The binder covered one face of the RCK C-terminal domain of RB4869, an uncharacterized transporter from Rhodopirellula baltica. This surface was made of short strands and a neighbouring helix, with arginines projecting among small and hydrophobic residues.

Target sequence: GQSSAEIAESNSIGRRVVRIANPVVSGKRPSDIVAFADSPCQMSRVQREGRWRPTPPDYQFEIGDDVMLVGGASEIRRVSETLGE

Starting antibody Fv: VH: EVQLVESGGGLVQPGGSLRLSCAASGFTISDNQIHWVRQAPGKGLEWVAYIWPADGDTDYADSVKGRFTISADTSKNTAYLQMNSLRAEDTAVYYCSRMVLLSGNYFGLDYWGQGTLVTVSS VL: DIQMTQSPSSLSASVGDRVTITCRASQAVGKYLAWYQQKPGKAPKLLIYAASKLYSGVPSRFSGSGSGTDFTLTISSLQPEDFATYYCQSDDEGPTFGQGTKVEIK

The predicted pose of the binder on its target:
Amino acid sequence: GQSSAEIAESNSIGRRVVRIANPVVSGKRPSDIVAFADSPCQMSRVQREGRWRPTPPDYQFEIGDDVMLVGGASEIRRVSETLGE
Amino acid sequence: EVQLVESGGGLVQPGGSLRLSCAASGFTISDNQIHWVRQAPGKGLEWVAYIWPADGDTDYADSVKGRFTISADTSKNTAYLQMNSLRAEDTAVYYCSRMVLLSGNYFGLDYWGQGTLVTVSS
Amino acid sequence: DIQMTQSPSSLSASVGDRVTITCRASQAVGKYLAWYQQKPGKAPKLLIYAASKLYSGVPSRFSGSGSGTDFTLTISSLQPEDFATYYCQSDDEGPTFGQGTKVEIK
């Protein structure tokens, strides 16, 4: 559900796996995406073809990749919306 | 201080159900992933499931998918593991633990409860 | 899925010995590797994270090394309280534990 405004939501740091599904980001680097430029959310690792590895410096998004995001819950949600559609 | 206390273990027949609780104190449960890790008698540690209540994210080990459900009630600062369709191989001590960012983007299970024993036996 | 294989499964050692335990991941995990200590009847305790970083309060005789697939936990001079079972754990999508290494009194 949409937890609204839970008021001052905690800013604790966690992580979440997100599947890349938005064609708009395909082929782009994280630095090319405004949501990453404005967010303290990090992409620590990526999985392609069942293998997780640290995100390469020259990583480019590909539909079907999984990425591990590290950040606050609201920042992760915002970035996830861009990546997944 | 940070504490996690599991409860709800016991003896149950195969096919039965049991609900475990993980009551947290010293931190807000929604701030961190809460993990369940089990250990069968004489065996090693096996990860079972996690929930991050602030985000709503959950995941499960293949061995329990479809049978176990993890949830949290932030008003009680407690996580739960509902275990259905229990099998003999689910017999174990069940621990809950919190996962926190330690440095950089590296996490660890820094606090653990004392565990609660689940015995599935006919 | 990543499998974590520890070696040896058990070992016997005396107080003062240098003890080395290894852990191999089936795929490269970078430095996303932790070590835990567990004494009988107790919950595990975090010792090392990020392959080599000591968790708060852990004695300096414990050290970790490795990157990629091969990792080592070393106890430089074994103490009586170090007789326990040690687990490595990959910090992947779902944590995966090794099968454990039991360190016993010789």

All structures and binding effects here were computed, and none should be taken as an experimental finding. HC and LC mark residues of the antibody's heavy and light chains, numbered sequentially along each chain; unprefixed residues belong to the target.

At the start, HC W52 lay against G14, R15, A73 and I76, and HC F107 against I13, G14, R15 and V70. HC Q33 hydrogen-bonded to the R15 backbone, while LC D91 and HC D55 formed salt bridges with R15 and R16, respectively.

## Round 1

HC W52->Y/LC Q27->H/LC Y32->E came out far behind the starting design in the prediction. The mutations shrank the CDR-H2 tryptophan, changed a CDR-L1 glutamine that skimmed G50 to W52, and replaced the CDR-L1 ring lying against R45 with an acid. No reliable binding geometry emerged, so the cause remained open.

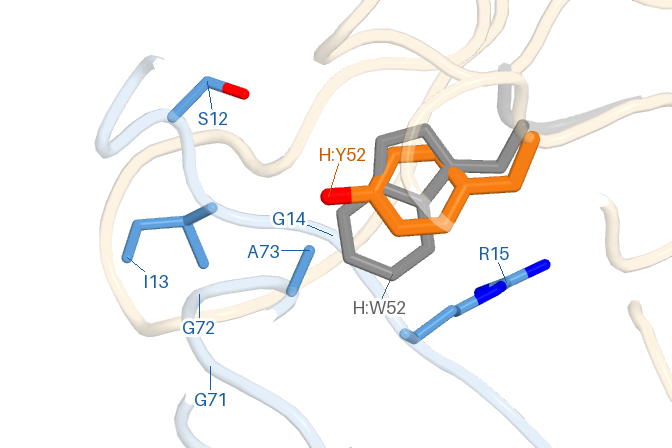
HC W52->Y overlaid on the earlier pose near G14, R15 and A73, with the old side chain gray, the new one orange and target residues blue. These views use one predicted model apiece and draw its polar contacts as dashes; the text goes by what most predictions agree on, which may be fewer bonds.

## Round 2

HC N105->I/LC Y32->F/LC G94->D was predicted to weaken binding greatly. In CDR-H3, HC N105 had touched S44; LC Y32 had rested against R45, and LC G94 in CDR-L3 had no lasting partner. The variant could not be placed dependably, leaving the mutations' effects unresolved.

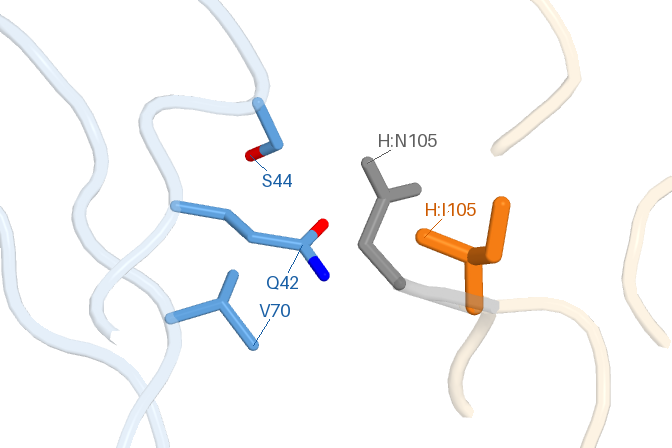
HC N105->I overlaid on the earlier pose beside Q42, S44 and V70.

## Round 3

With HC G104->R/HC N105->T/LC D92->N, the modelled interaction got stronger. HC T105 extended its position's reach from S44 to Q42 and V70, which HC R104, formerly a contact-free glycine, only grazed. In CDR-L3, LC D92 had been marginal, but LC N92 made a backbone hydrogen bond to R15, bonded to R45 and leaned against target W52. A small branched side chain and a neutral amide may both have fitted better, though neither was tested alone. All three mutations entered the running best.

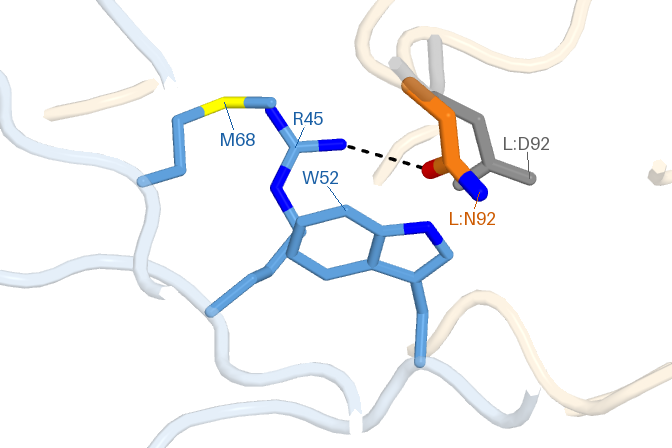
LC D92->N beside target R45, W52 and M68.

## Round 4

HC Q33->D/HC A54->N/LC Y32->E scored far below the running best. It shortened the CDR-H1 side chain bonded to the R15 backbone, enlarged a CDR-H2 alanine near S12 and A73, and removed the ring against S44 and R45. Without a trustworthy model of the complex, the loss could not be traced.

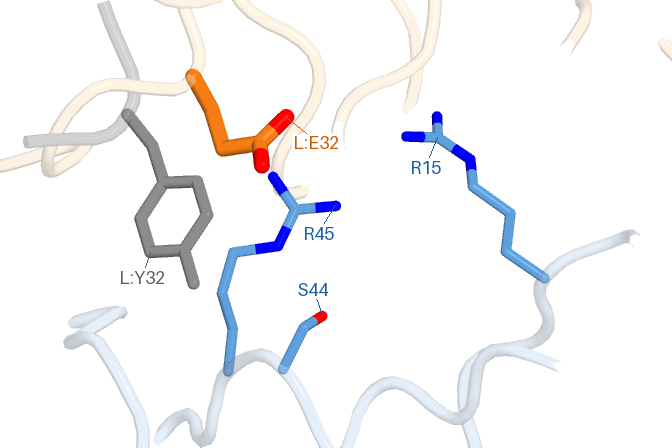
LC Y32->E near R15, S44 and R45.

## Round 5

HC Q33->E/LC N92->D was predicted to destabilize the complex severely. HC E33 kept the bond to the R15 backbone and added a salt bridge to that arginine, while LC D92 formed one with R45. However, LC positions 91 and 92 lost their backbone bonds to R15, and HC D57 left R16. The new charge pairs apparently did not compensate.

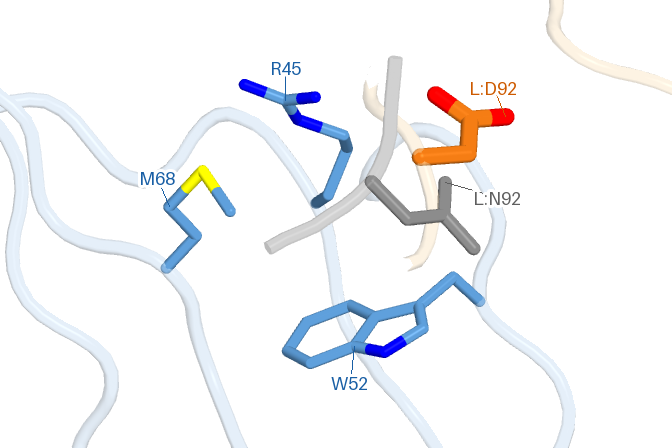
LC N92->D beside target R45, W52 and M68.

## Round 6

The prediction put HC S30->T/HC Q33->W/HC D57->Q far behind. HC S30 in CDR-H1 had brushed S12, and HC D57 in CDR-H2 had touched R16. A bulky tryptophan may have disrupted the bond from HC position 33 to R15, but the pose was too uncertain to tell.

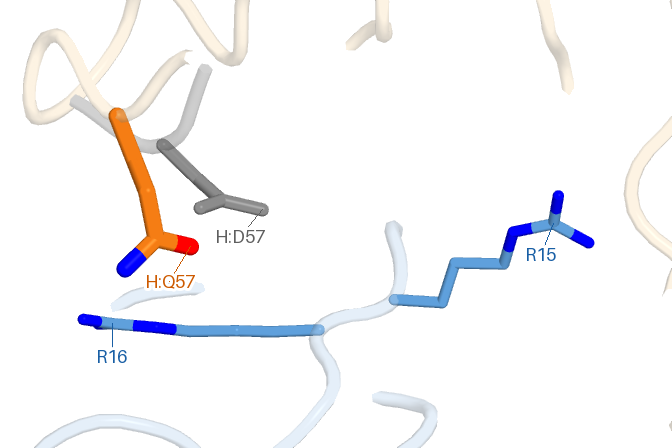
HC D57->Q overlaid on the earlier pose near R15 and R16.

## Round 7

HC D55->E/HC D57->T/LC N92->D left predicted binding about unchanged. In CDR-H2, the longer HC E55 kept the R16 salt bridge and reached A73 and I76, while HC T57 added a hydrogen bond to R16. LC D92 lost the asparagine's bonds to R15 and R45. Gains and losses may have cancelled, and the running best was retained.

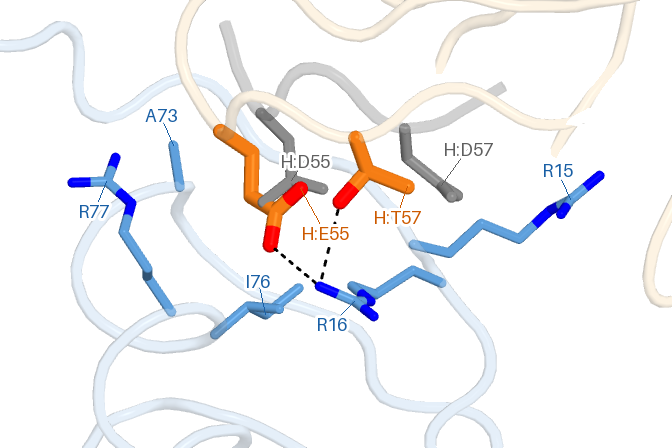
HC D55->E/HC D57->T near R16, A73 and I76.

## Round 8

For HC W52->Y/LC Y32->F, the modelled interaction got much weaker. LC F32 preserved the contacts with S44 and R45. HC Y52 kept only G14, giving up R15, A73, I76 and a hydrogen bond to S12. This suggested that a single ring could not span the patch that tryptophan covered.

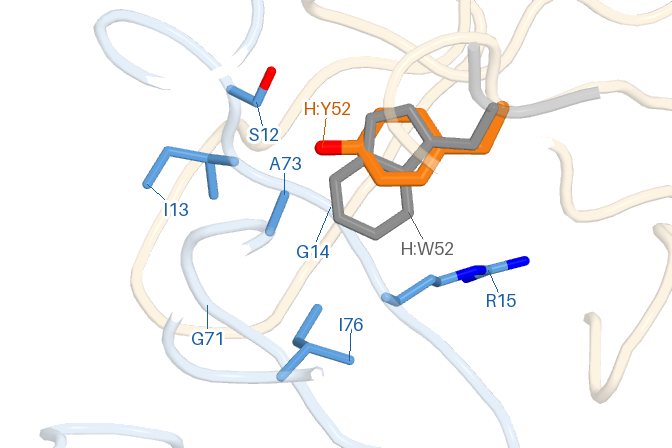
HC W52->Y among S12, G14, R15, A73 and I76.

## Round 9

LC Q27->Y/LC E93->Y scored well below the running best, by a wide margin. LC Q27 had hydrogen-bonded to the target backbone at G50 and W52, while LC E93 in CDR-L3 lay loosely near V17 and Q47. The large rings may have crowded this edge, although no dependable pose was available to show it.

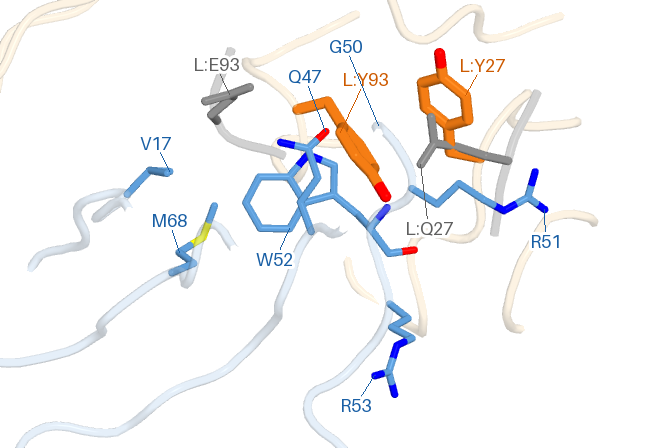
LC E93->Y/LC Q27->Y overlaid on the earlier pose near target V17, Q47, G50 and W52.

## Round 10

HC D55->E/HC D57->H came out ahead in the prediction. HC E55 again added contact with A73 and I76 to its R16 salt bridge, and HC H57 both touched and hydrogen-bonded to R16. Glutamate's extra methylene plausibly let it serve the arginine and the helix together. Unlike round 7, this variant had histidine at HC 57 and retained LC N92, and either could explain the difference. Both mutations were carried forward.

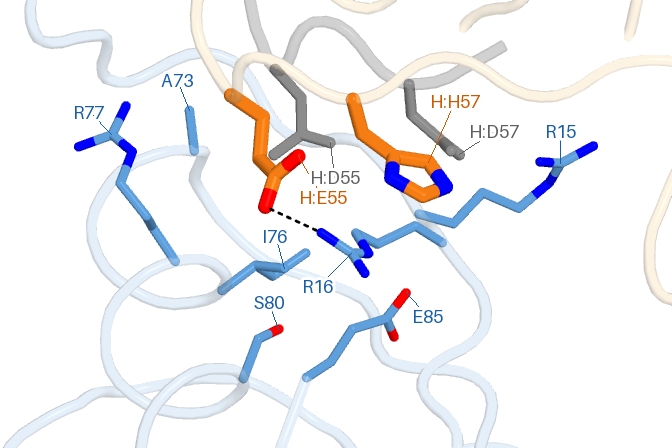
HC D55->E/HC D57->H near R16, A73, I76 and R77.

## Round 11

HC Q33->E/HC A54->D/LC E93->Q was predicted to weaken binding sharply. Beforehand, HC Q33 had bonded to R15, the HC A54 backbone to R77, and LC E93 to Q47, close to the like-charged D66. The variant found no convincing placement, so no single mutation could be blamed.

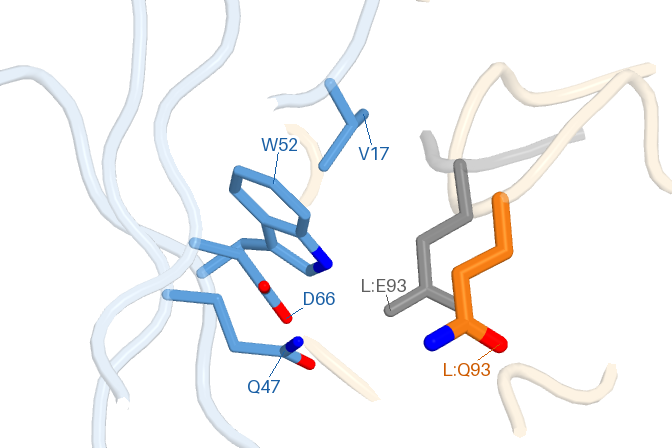
LC E93->Q overlaid on the earlier pose near V17, Q47 and D66.

## Round 12

HC Q33->D/HC W52->L/LC Y32->Q fell far behind in the prediction. It changed the partner of the R15 backbone and removed the aromatic rings facing G14 and R45. The lost surface may have mattered, but the resulting geometry was unreliable.

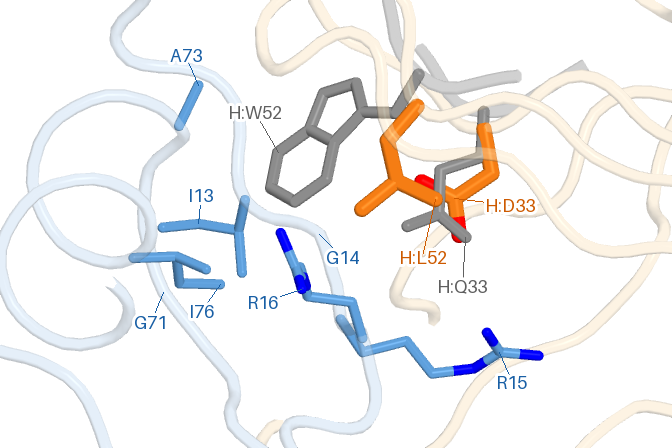
HC W52->L/HC Q33->D overlaid on the earlier pose near G14, R15 and I76.

## Round 13

HC P53->V/LC E93->Q/LC G94->P was predicted to stabilize the complex. In CDR-H2, HC V53 made a hydrophobic contact with I7 that proline had lacked. LC Q93 traded the Q47 bond for contact with V17 and removed the negative charge near D66. LC P94, like the glycine, had no steady partner, but may have stiffened CDR-L3; LC D91 regained its backbone bond to R15, lost in round 10. The three mutations were kept together, their separate contributions unknown.

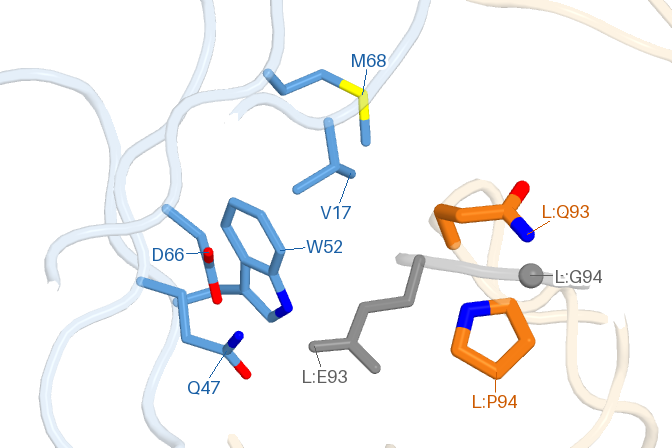
LC E93->Q/LC G94->P near V17, Q47 and D66.

## Round 14

HC E55->D/HC H57->N/HC F107->S scored below the running best. HC D55 held the R16 salt bridge but no longer reached the helix, and HC N57 lost the hydrogen bond to R16. In CDR-H3, HC S107 bonded to R15 but gave up the ring's cover of G14 and V70. HC L101 took up those contacts, perhaps softening the loss.

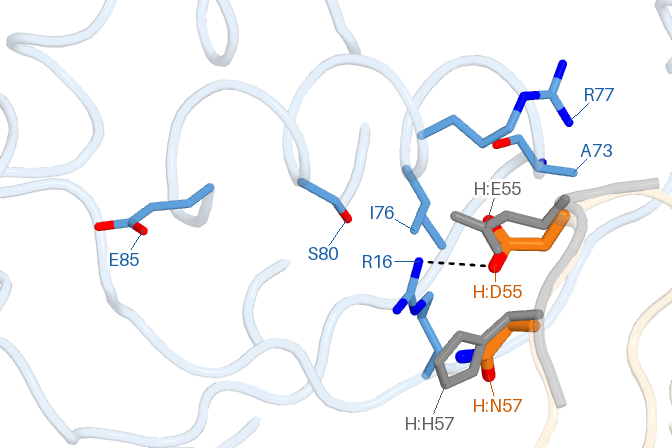
HC E55->D/HC H57->N near R16, A73 and I76.

## Round 15

The modelled interaction weakened drastically with HC E55->R/LC Q27->K/LC D91->S. These mutations removed the acids paired with R16 and R15, and the amide bonded to the target backbone at G50 and W52. Adding positive charge against an arginine-rich face was probably unfavorable, though no reliable structure confirmed this.

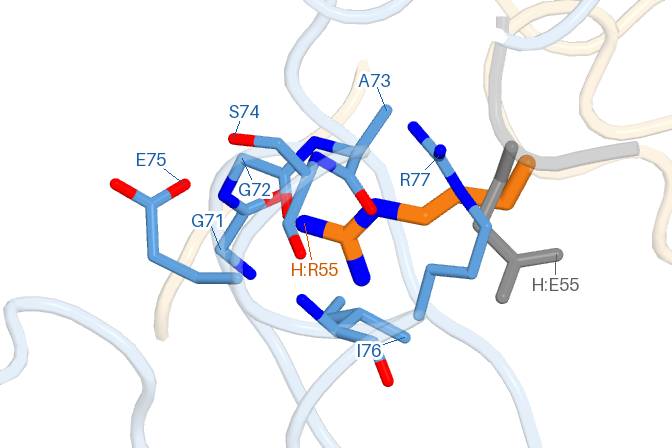
HC E55->R overlaid on the earlier pose near A73, I76 and R77.

## Round 16

HC V53->H/HC H57->R/LC N92->V was predicted to destabilize the complex markedly. HC H53 lost I7, and HC R57 replaced the hydrogen bond to R16 with a close approach of like charges. LC V92 kept the backbone bond to R15 and the contact with target W52, which pointed toward the HC mutations as the likelier cause.

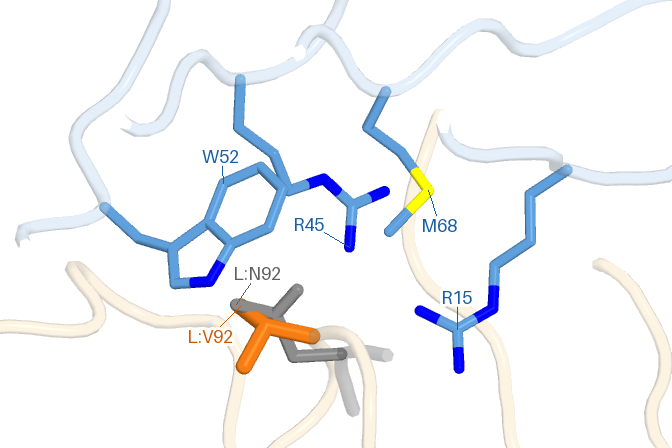
LC N92->V near target R15, R45 and W52.

## Round 17

HC W52->F/LC N92->D came out far behind in the prediction. HC F52 still touched S12, I13, G14 and A73, but lost R15, G72, I76 and the hydrogen bond to S12. LC D92 gained a salt bridge with R45 while leaving target W52. Since that mutation had appeared without net loss in round 7, the smaller ring was the stronger suspect.

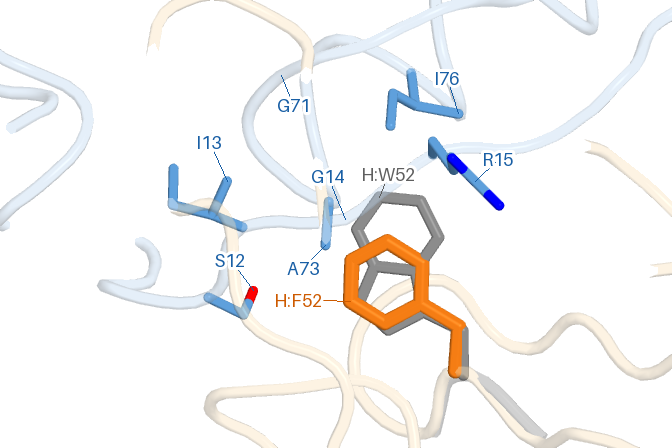
HC W52->F among S12, G14, R15, A73 and I76.

## What the predictions favored

The best design overall came from round 13 and scored far above the start, with a confidently modelled interface. It carried HC P53->V/HC D55->E/HC D57->H/HC G104->R/HC N105->T and LC D92->N/LC E93->Q/LC G94->P.

Final sequence: VH: EVQLVESGGGLVQPGGSLRLSCAASGFTISDNQIHWVRQAPGKGLEWVAYIWVAEGHTDYADSVKGRFTISADTSKNTAYLQMNSLRAEDTAVYYCSRMVLLSRTYFGLDYWGQGTLVTVSS VL: DIQMTQSPSSLSASVGDRVTITCRASQAVGKYLAWYQQKPGKAPKLLIYAASKLYSGVPSRFSGSGSGTDFTLTISSLQPEDFATYYCQSDNQPPTFGQGTKVEIK

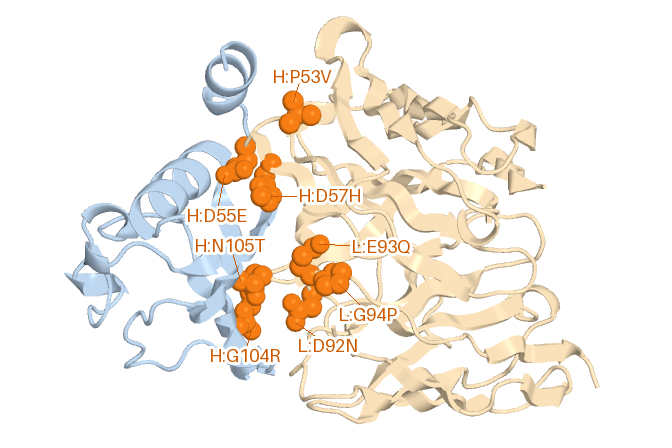
The final complex, with the target pale blue, the binder pale orange and side chains differing from the start as orange spheres.

The predictions favored broad cover of the I13 to R16 strand, with tryptophan at HC 52 reaching across to the helix and phenylalanine at HC 107 extending to V70. Around R15, they favored glutamine at HC 33, aspartate at LC 91 and backbone bonds from CDR-L3. R16 was best served by glutamate at HC 55 together with histidine at HC 57.

At the edges, the preferred combination had valine at HC 53 against I7, threonine at HC 105, tyrosine at LC 32 against R45, and neutral amides at LC 27, 92 and 93. Because mutations came in groups, these individual preferences remained inferences.

The predictions argued against shrinking HC W52, replacing HC Q33, or placing positive charges beside R16. Extra acids were no general answer to this arginine-rich surface either: variants that gained salt bridges while losing close packing or backbone hydrogen bonds came out behind.